Side-chain substitutions in a minibinder against a bacterial carrier domain

The surface covered by the binder was a largely helical face of a bacterial carrier domain-containing protein, where exposed hydrophobic side chains lay beside acidic ones and a stretch of loop. All structures and binding outcomes described here came from computational prediction, and none was measured.

Target sequence: MVLPQGVTDYLNENAQNNGVEQPKPGDDLFKSGVLDSFALVDFIGVLETETGIKVPDSDVKAANFQTLEAVERYVESRKG

Starting binder, 89 residues: KKKKKKRRRRRKKFGKSIKKRFIRIIRRKIEELAKADLIDDEEYKFYKSILESAEKSGNDEAMFELFDPLLELTIELDRKLEEKKKKKQ

Folding the sequences together gives this model.
Amino acid sequence: MVLPQGVTDYLNENAQNNGVEQPKPGDDLFKSGVLDSFALVDFIGVLETETGIKVPDSDVKAANFQTLEAVERYVESRKG
Amino acid sequence: KKKKKKRRRRRKKFGKSIKKRFIRIIRRKIEELAKADLIDDEEYKFYKSILESAEKSGNDEAMFELFDPLLELTIELDRKLEEKKKKKQ
């Protein structure tokens, strides 16, 4: 499954604003500096808007959002 | 134009809604740890006071000072919940 362009655009713009490289699918989004704690929640809002899924608060954890690959797997699981 | 260019730098404006969600998520995690006896009363009160300060202040500086500890807290909470599950089994 491929994430909507709006999702990847957000991450790429955030990486640019933070002065870091655009993330590859396996890159740790937090250690790389693409996301921080505040941007994570903003990113989840973008994700919900672009994919149509709803992310319950209990699902906001590192395992689901640490990499692009994890995000893709999570979104797929929510669409079912 | 200037406002559009600064929309990413103005995360704090979108941050009211985002801040509330972030705090709600952390509060949920703290309650889960308390229910699992993974934190004691002193830790519980401490974490709750940090969340209340973040909600009350509206001060961007105080908000940013709490973000990194709160993120670490959520990661730590998730690991502690996982450990408790293994020990109890």

In the starting model, the binder's first helix supplied most of the interface. Its I18, R21 and F22 packed against target V41, while I25 and R28 lay around target D57, and M63 in its third helix rested on target F38. All substitutions were in the binder. Each candidate was built from and compared with the parent, the best design up to that point.

Candidate 1, I18Y+R21W, was predicted to impair binding, and no reliable bound arrangement emerged. In the parent, both residues packed on target V41, and R21 also formed salt bridges with target E48 and D57 and a hydrogen bond to the V55 backbone. Tryptophan cannot supply that positive charge, and either new ring may have been too bulky.

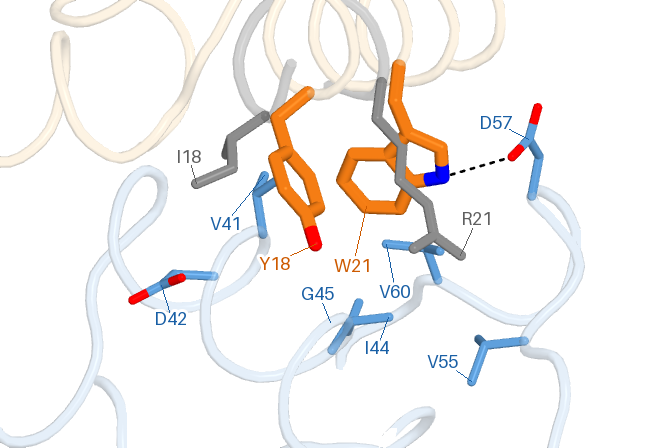
R21W and I18Y near target V41, V55 and D57, with old side chains in gray, new ones in orange and target residues in blue. These views use one predicted model apiece and draw its polar contacts as dashes; some don't hold up in repeat predictions, and the text doesn't count them.

Candidate 2, R24Q+I25K+K29M, was predicted to impair binding severely. Binder R24 had paired with target D57, I25 had packed on D57 and V60, and K29 had only grazed V60 and K61. The model could not place this candidate with confidence, plausibly because a salt bridge was removed while a charge entered a packing position.

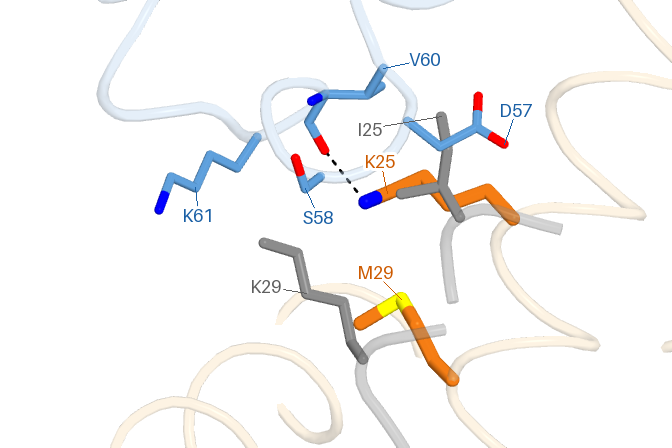
I25K and K29M beside target D57, S58, V60 and K61.

With F22H+R24Y, candidate 3 was predicted to impair binding. Its position on the target was uncertain. Histidine is smaller and more polar than the phenylalanine that had covered target S37 and V41, and tyrosine lacks the charge that R24 offered D57, so either change could have been responsible.

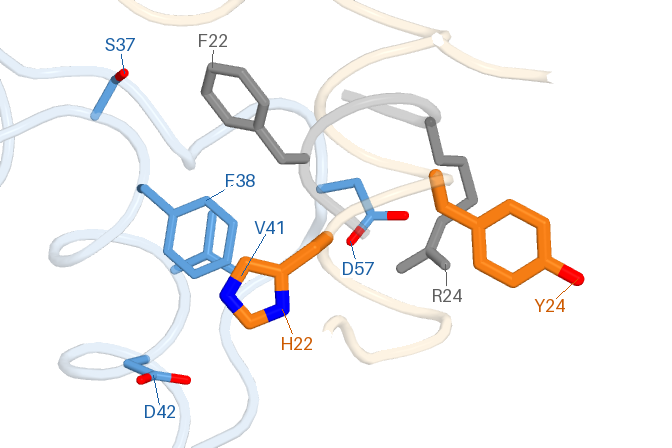
F22H and R24Y with target S37, F38, V41 and D57.

Candidate 4 combined G15M+R21W and was predicted to impair binding greatly, again without a dependable complex. Binder G15 had made no lasting contact, which directed suspicion toward the loss of R21 and its pairing with target E48 and D57. Crowding by the new methionine could not be excluded.

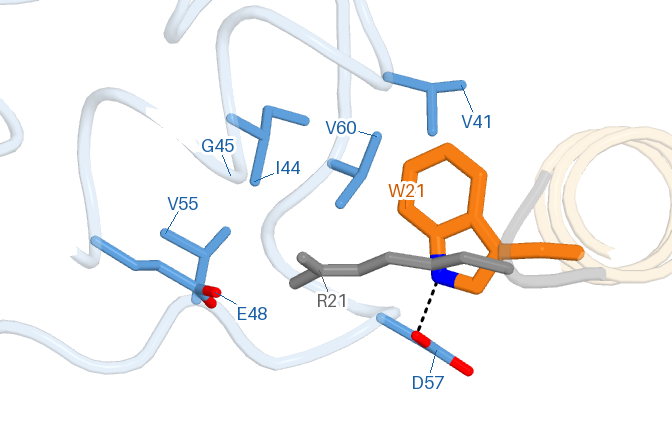
R21W among target V41, E48, V55 and D57.

Candidate 5, M63W+L71N, was predicted to improve binding and became the parent. Tryptophan packed on target F38 as methionine had, but offered a broader, aromatic surface. Whereas L71 had scarcely reached target F30, N71 hydrogen-bonded to target S37, including its backbone. Binder T74 also settled against S37, while I18 left V41. Both substitutions suited their surroundings, and their contributions were not separated.

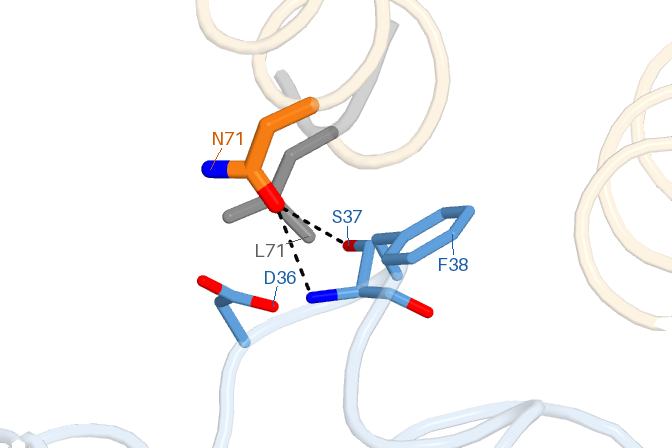
L71N near target D36, S37 and F38, with the old binder superposed on the new pose.

Candidate 6, F14I+R24H+I25N, was predicted to impair binding sharply and gave no trustworthy placement. Binder F14 had packed on target F38, R24 had paired with D57, and I25 had covered D57 and V60. Mostly uncharged histidine and small, polar asparagine were probably poor replacements in the latter two roles.

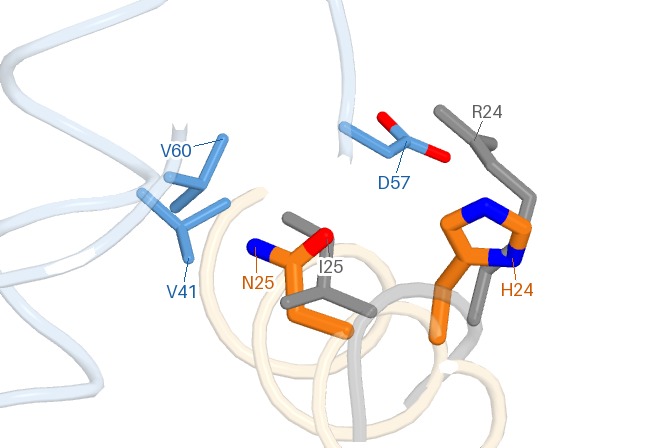
I25N and R24H near target V41, D57 and V60, with the variant superposed on the parent's pose.

For candidate 7, R21E+I25T+F67L was predicted to impair binding heavily, leaving the complex undefined. Glutamate put a negative charge where R21 had engaged target E48 and D57, making repulsion a likely cause. Threonine also offered less hydrophobic surface to target V60, and leucine replaced a ring that had packed on target D36 and F38.

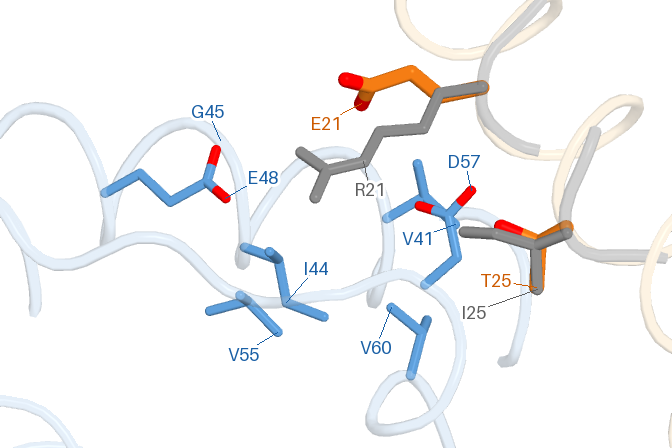
R21E and I25T near target V41, E48, D57 and V60, with the variant superposed on the parent's pose.

Candidate 8, R28L+T74F, was predicted to improve binding and was carried forward. L28 kept the arginine's packing on target D57 and S58, suggesting that this position needed no charge. T74 had met only target S37, whereas F74 also reached L40 and V60, a plausible gain in buried hydrophobic surface. Elsewhere, binder I18 moved from target F38 back to V41, F14 met D42, and L70 met F38.

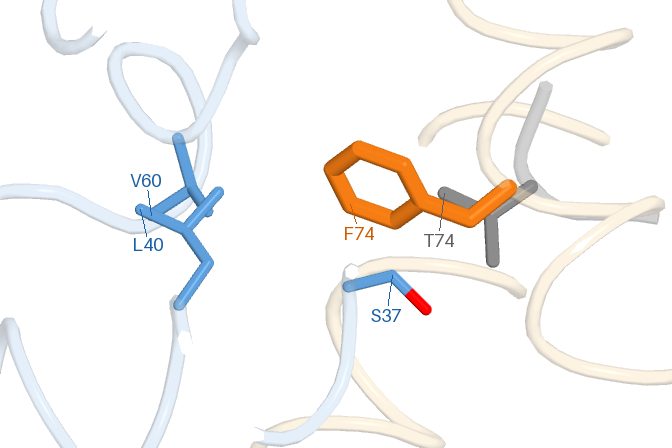
T74F against target S37, L40 and V60.

Candidate 9, D60L+N71Q, was predicted to impair binding substantially. Binder D60 had made no lasting contact, but L60 packed on target F38, as did binder F64, while W63 and L70 lost it. Q71 retained none of the asparagine's hydrogen bonds to target S37. The new leucine may have drawn F38 into a less favorable arrangement, although neither substitution was tested alone.

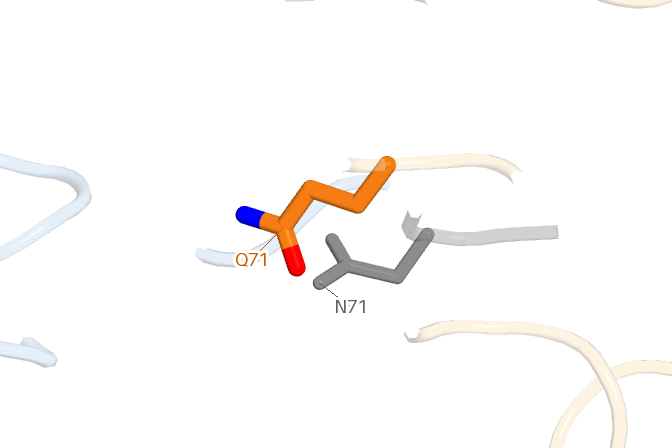
N71Q, with the old binder superposed on the new pose and no target residue near enough to be drawn.

Candidate 10 carried R21S+F22M+F74K and was predicted to impair binding severely. No convincing complex was obtained. Serine could not reproduce the salt bridges of R21, methionine replaced a ring packed on target S37, F38 and V41, and lysine brought charge to the patch at target L40 and V60. Any of these could have contributed.

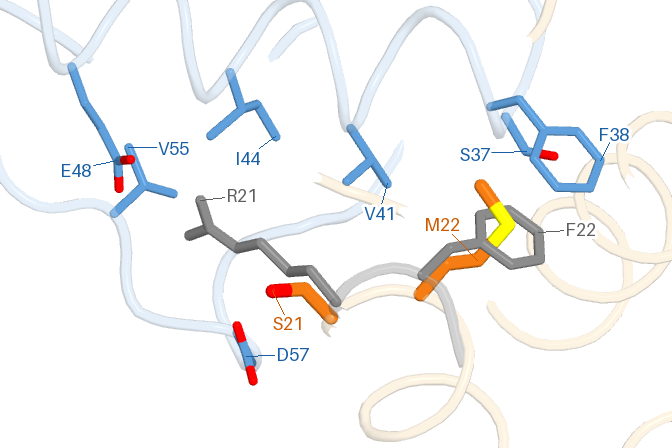
R21S and F22M near target S37, F38, V41, E48 and D57, with the variant superposed on the parent's pose.

Candidate 11, R10I+F67L+I75M, was predicted to improve binding and replaced the parent. Position 10 stayed out of contact, L67 preserved the packing on target F38, and the longer M75 reached target F30, which isoleucine had not. Binder I18 gained F38, while L70 lost it and F14 left D42. The source of the benefit was unclear, but its tolerance here suggested that F67L was not the main problem in candidate 7.

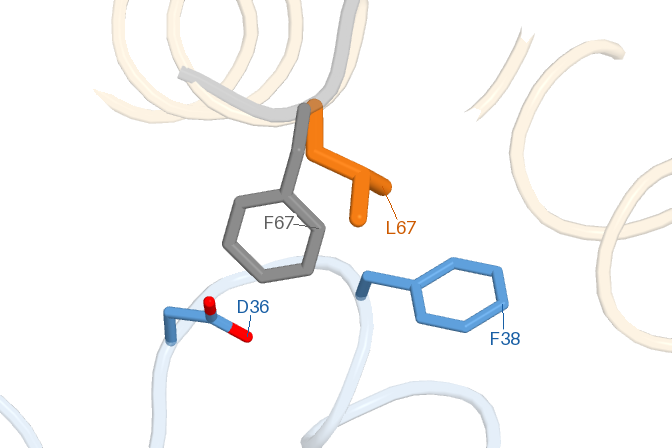
F67L beside target D36 and F38.

Candidate 12, K12R+F14A+K88Q, was predicted to improve binding, and it became the next parent. None of the replaced residues had held a lasting contact in the preceding design, and among the new ones only A14 brushed the target, at D42. The contacts did not explain the gain.

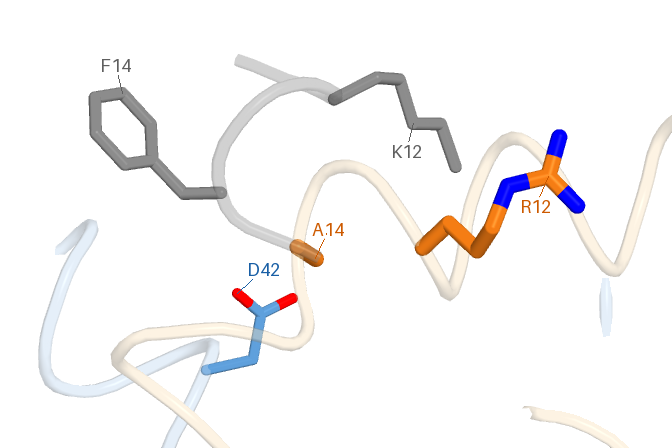
F14A and K12R with target D42, the old binder superposed on the new pose.

Candidate 13, L33A+K45N+N71Q, was predicted to leave binding essentially unchanged, so the parent was retained. Binder positions 33 and 45 remained out of contact. Q71 kept the hydrogen bonds to target S37, added one to the F38 backbone and packed on D36 and F38, while binder M75 met S37. Glutamine could therefore serve here, unlike in candidate 9, but the extra contacts brought no net advantage.

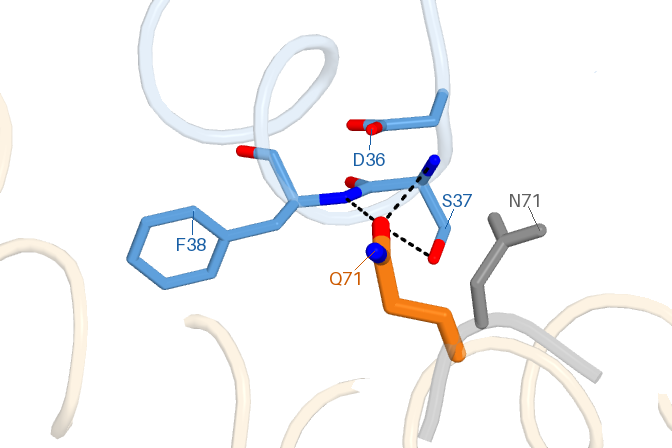
N71Q next to target D36, S37 and F38.

In candidate 14, L28F+F74L was predicted to impair binding markedly. F28 kept target S58 but lost D57, and L74 kept S37 but lost L40. Binder N71 shifted toward target D36, giving up a hydrogen bond to S37. The salt bridge from binder R21 to D57 and the hydrogen bond from binder D78 to the A62 backbone also disappeared, suggesting that both helices sat less well.

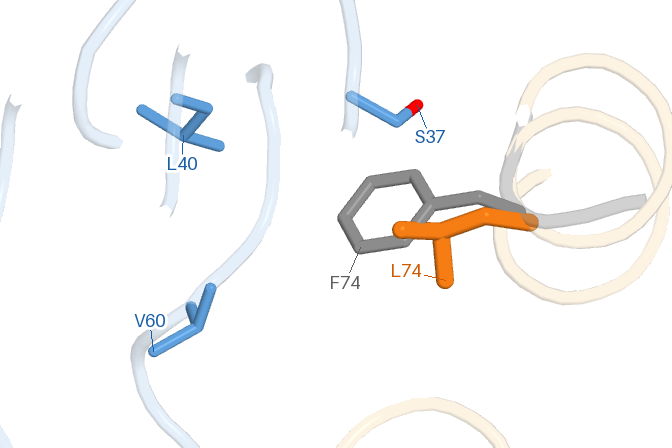
F74L with target S37, L40 and V60.

Candidate 15, L28Q+W63L, was predicted to impair binding. Q28 only skimmed target D57 and S58, where leucine had packed, and the smaller L63 no longer reached target F38. Binder K19 also lost F38. A new salt bridge between binder E82 and target K61 apparently did not offset the reduced packing.

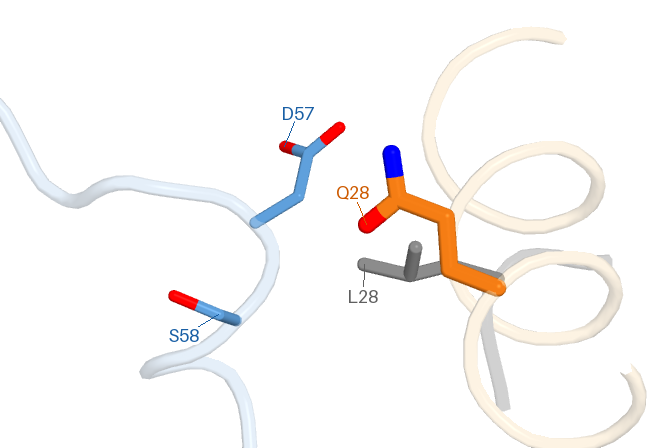
L28Q beside target D57 and S58.

Candidate 16, R24P+F74A, was predicted to impair binding strongly. Proline, which tends to distort helices, gave up the salt bridge and merely grazed target D57. Alanine lost target L40 and hardly reached S37. Binder K19 and W63 also left F38, and N71 lost a hydrogen bond to S37, consistent with a broad loosening of the interface.

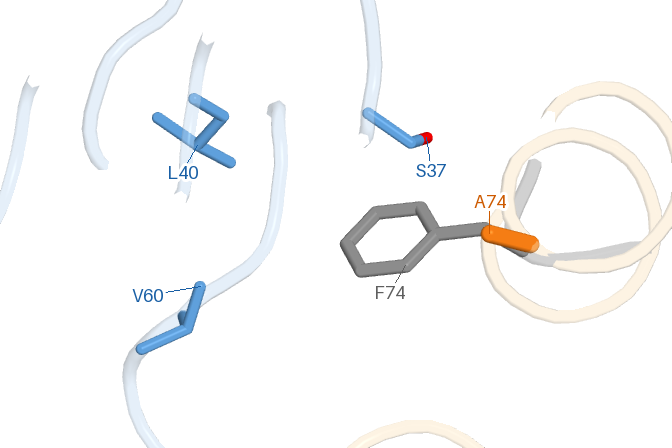
F74A with target S37, L40 and V60.

With A14N+I25M, candidate 17 was predicted to impair binding. N14 lost the alanine's slight contact with target D42, while M25 still packed on D57 and V60. Binder N71 gained hydrogen bonds to target D36 and the F38 backbone, but R21 lost its salt bridge to D57, L28 left S58, and K19 left F38. Methionine may have supported its neighbors less well than the branched isoleucine.

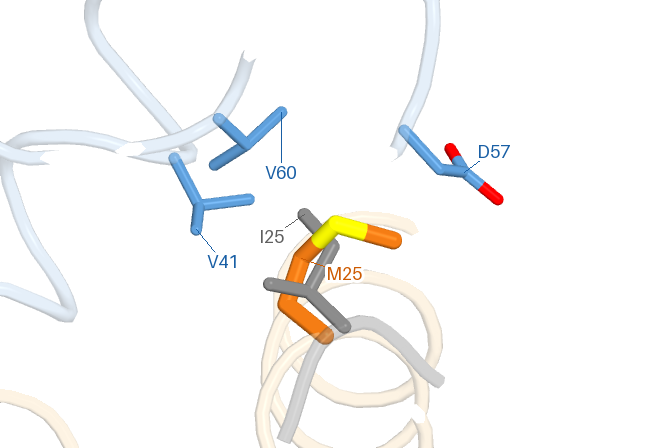
I25M near target V41, D57 and V60.

Candidate 18, R21G+K29E, was predicted to impair binding drastically and could not be placed reliably. Glycine removed the side chain that had engaged target V41, E48, V55 and D57. Glutamate could not donate the hydrogen bond that K29 made to the target V60 backbone in this parent, and it added negative charge near an acidic surface.

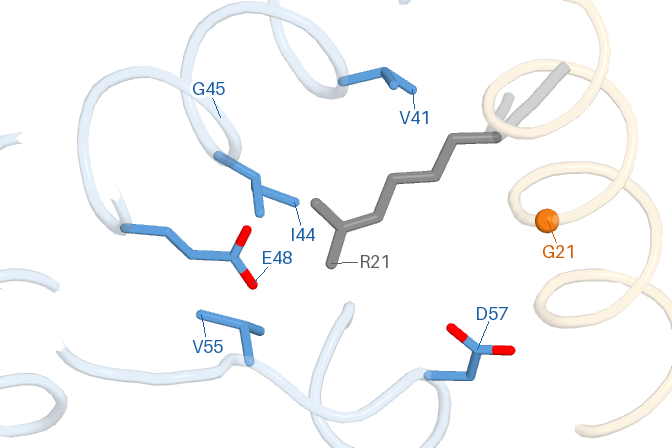
R21G among target V41, E48, V55 and D57.

Candidate 19, F74L+K85F, was predicted to impair binding by a wide margin. F85 made no lasting contact, although it removed a positive charge close to target K61. As in candidate 14, L74 lost target L40, binder N71 traded a hydrogen bond to S37 for one to D36, and binder D78 released the A62 backbone. This recurrence implicated the shared F74L.

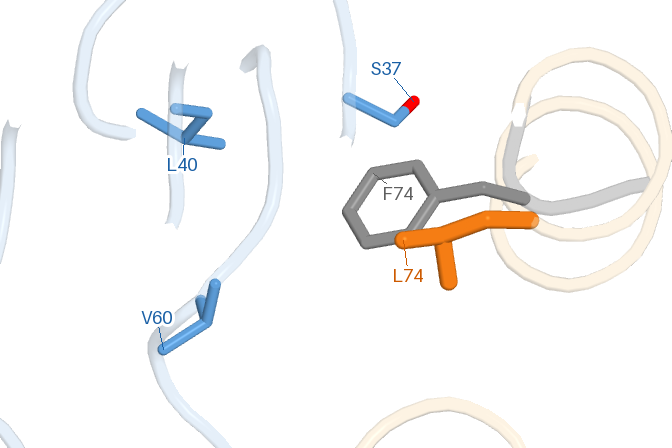
F74L beside target S37, L40 and V60.

The best design overall was candidate 12, which was predicted to improve binding greatly over the start and had a confidently modelled interface. It carried R10I+K12R+F14A+R28L+M63W+F67L+L71N+T74F+I75M+K88Q.

Final binder sequence: KKKKKKRRRIRRKAGKSIKKRFIRIIRLKIEELAKADLIDDEEYKFYKSILESAEKSGNDEAWFELLDPLNELFMELDRKLEEKKKKQQ

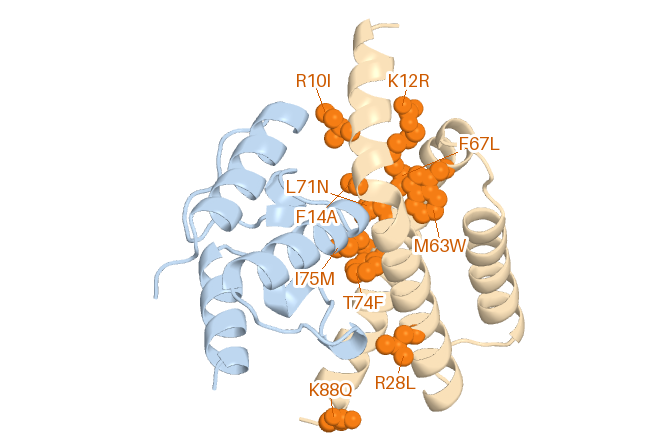
The whole final complex, with the target in pale blue, the binder in pale orange and side chains that differ from the start as orange spheres.

Taken together, the predictions favored a binder that met the target's acidic residues with positive charge and covered the neighboring hydrophobic surface. On the first helix, this meant arginine at 21 for target E48, D57 and the V55 backbone, and arginine at 24 for D57. Around them, I18 and F22 covered target F38 and V41, I25 packed on D57 and V60, L28 lay on D57 and S58, and K29 reached the V60 backbone. On the third helix, the predictions favored W63 and L67 against target F38, an amide at 71 to hydrogen-bond with S37, and phenylalanine at 74 to reach L40, with D78 bonding to the A62 backbone.

They disfavored removing either arginine, making position 25 polar, and shrinking or charging position 74. Replacing binder F22, L28 or W63, or placing leucine at 60, also accompanied poorer predicted binding. Because substitutions were always combined, the recurring losses at binder positions 21, 24, 25 and 74 gave the firmest guidance on what to avoid.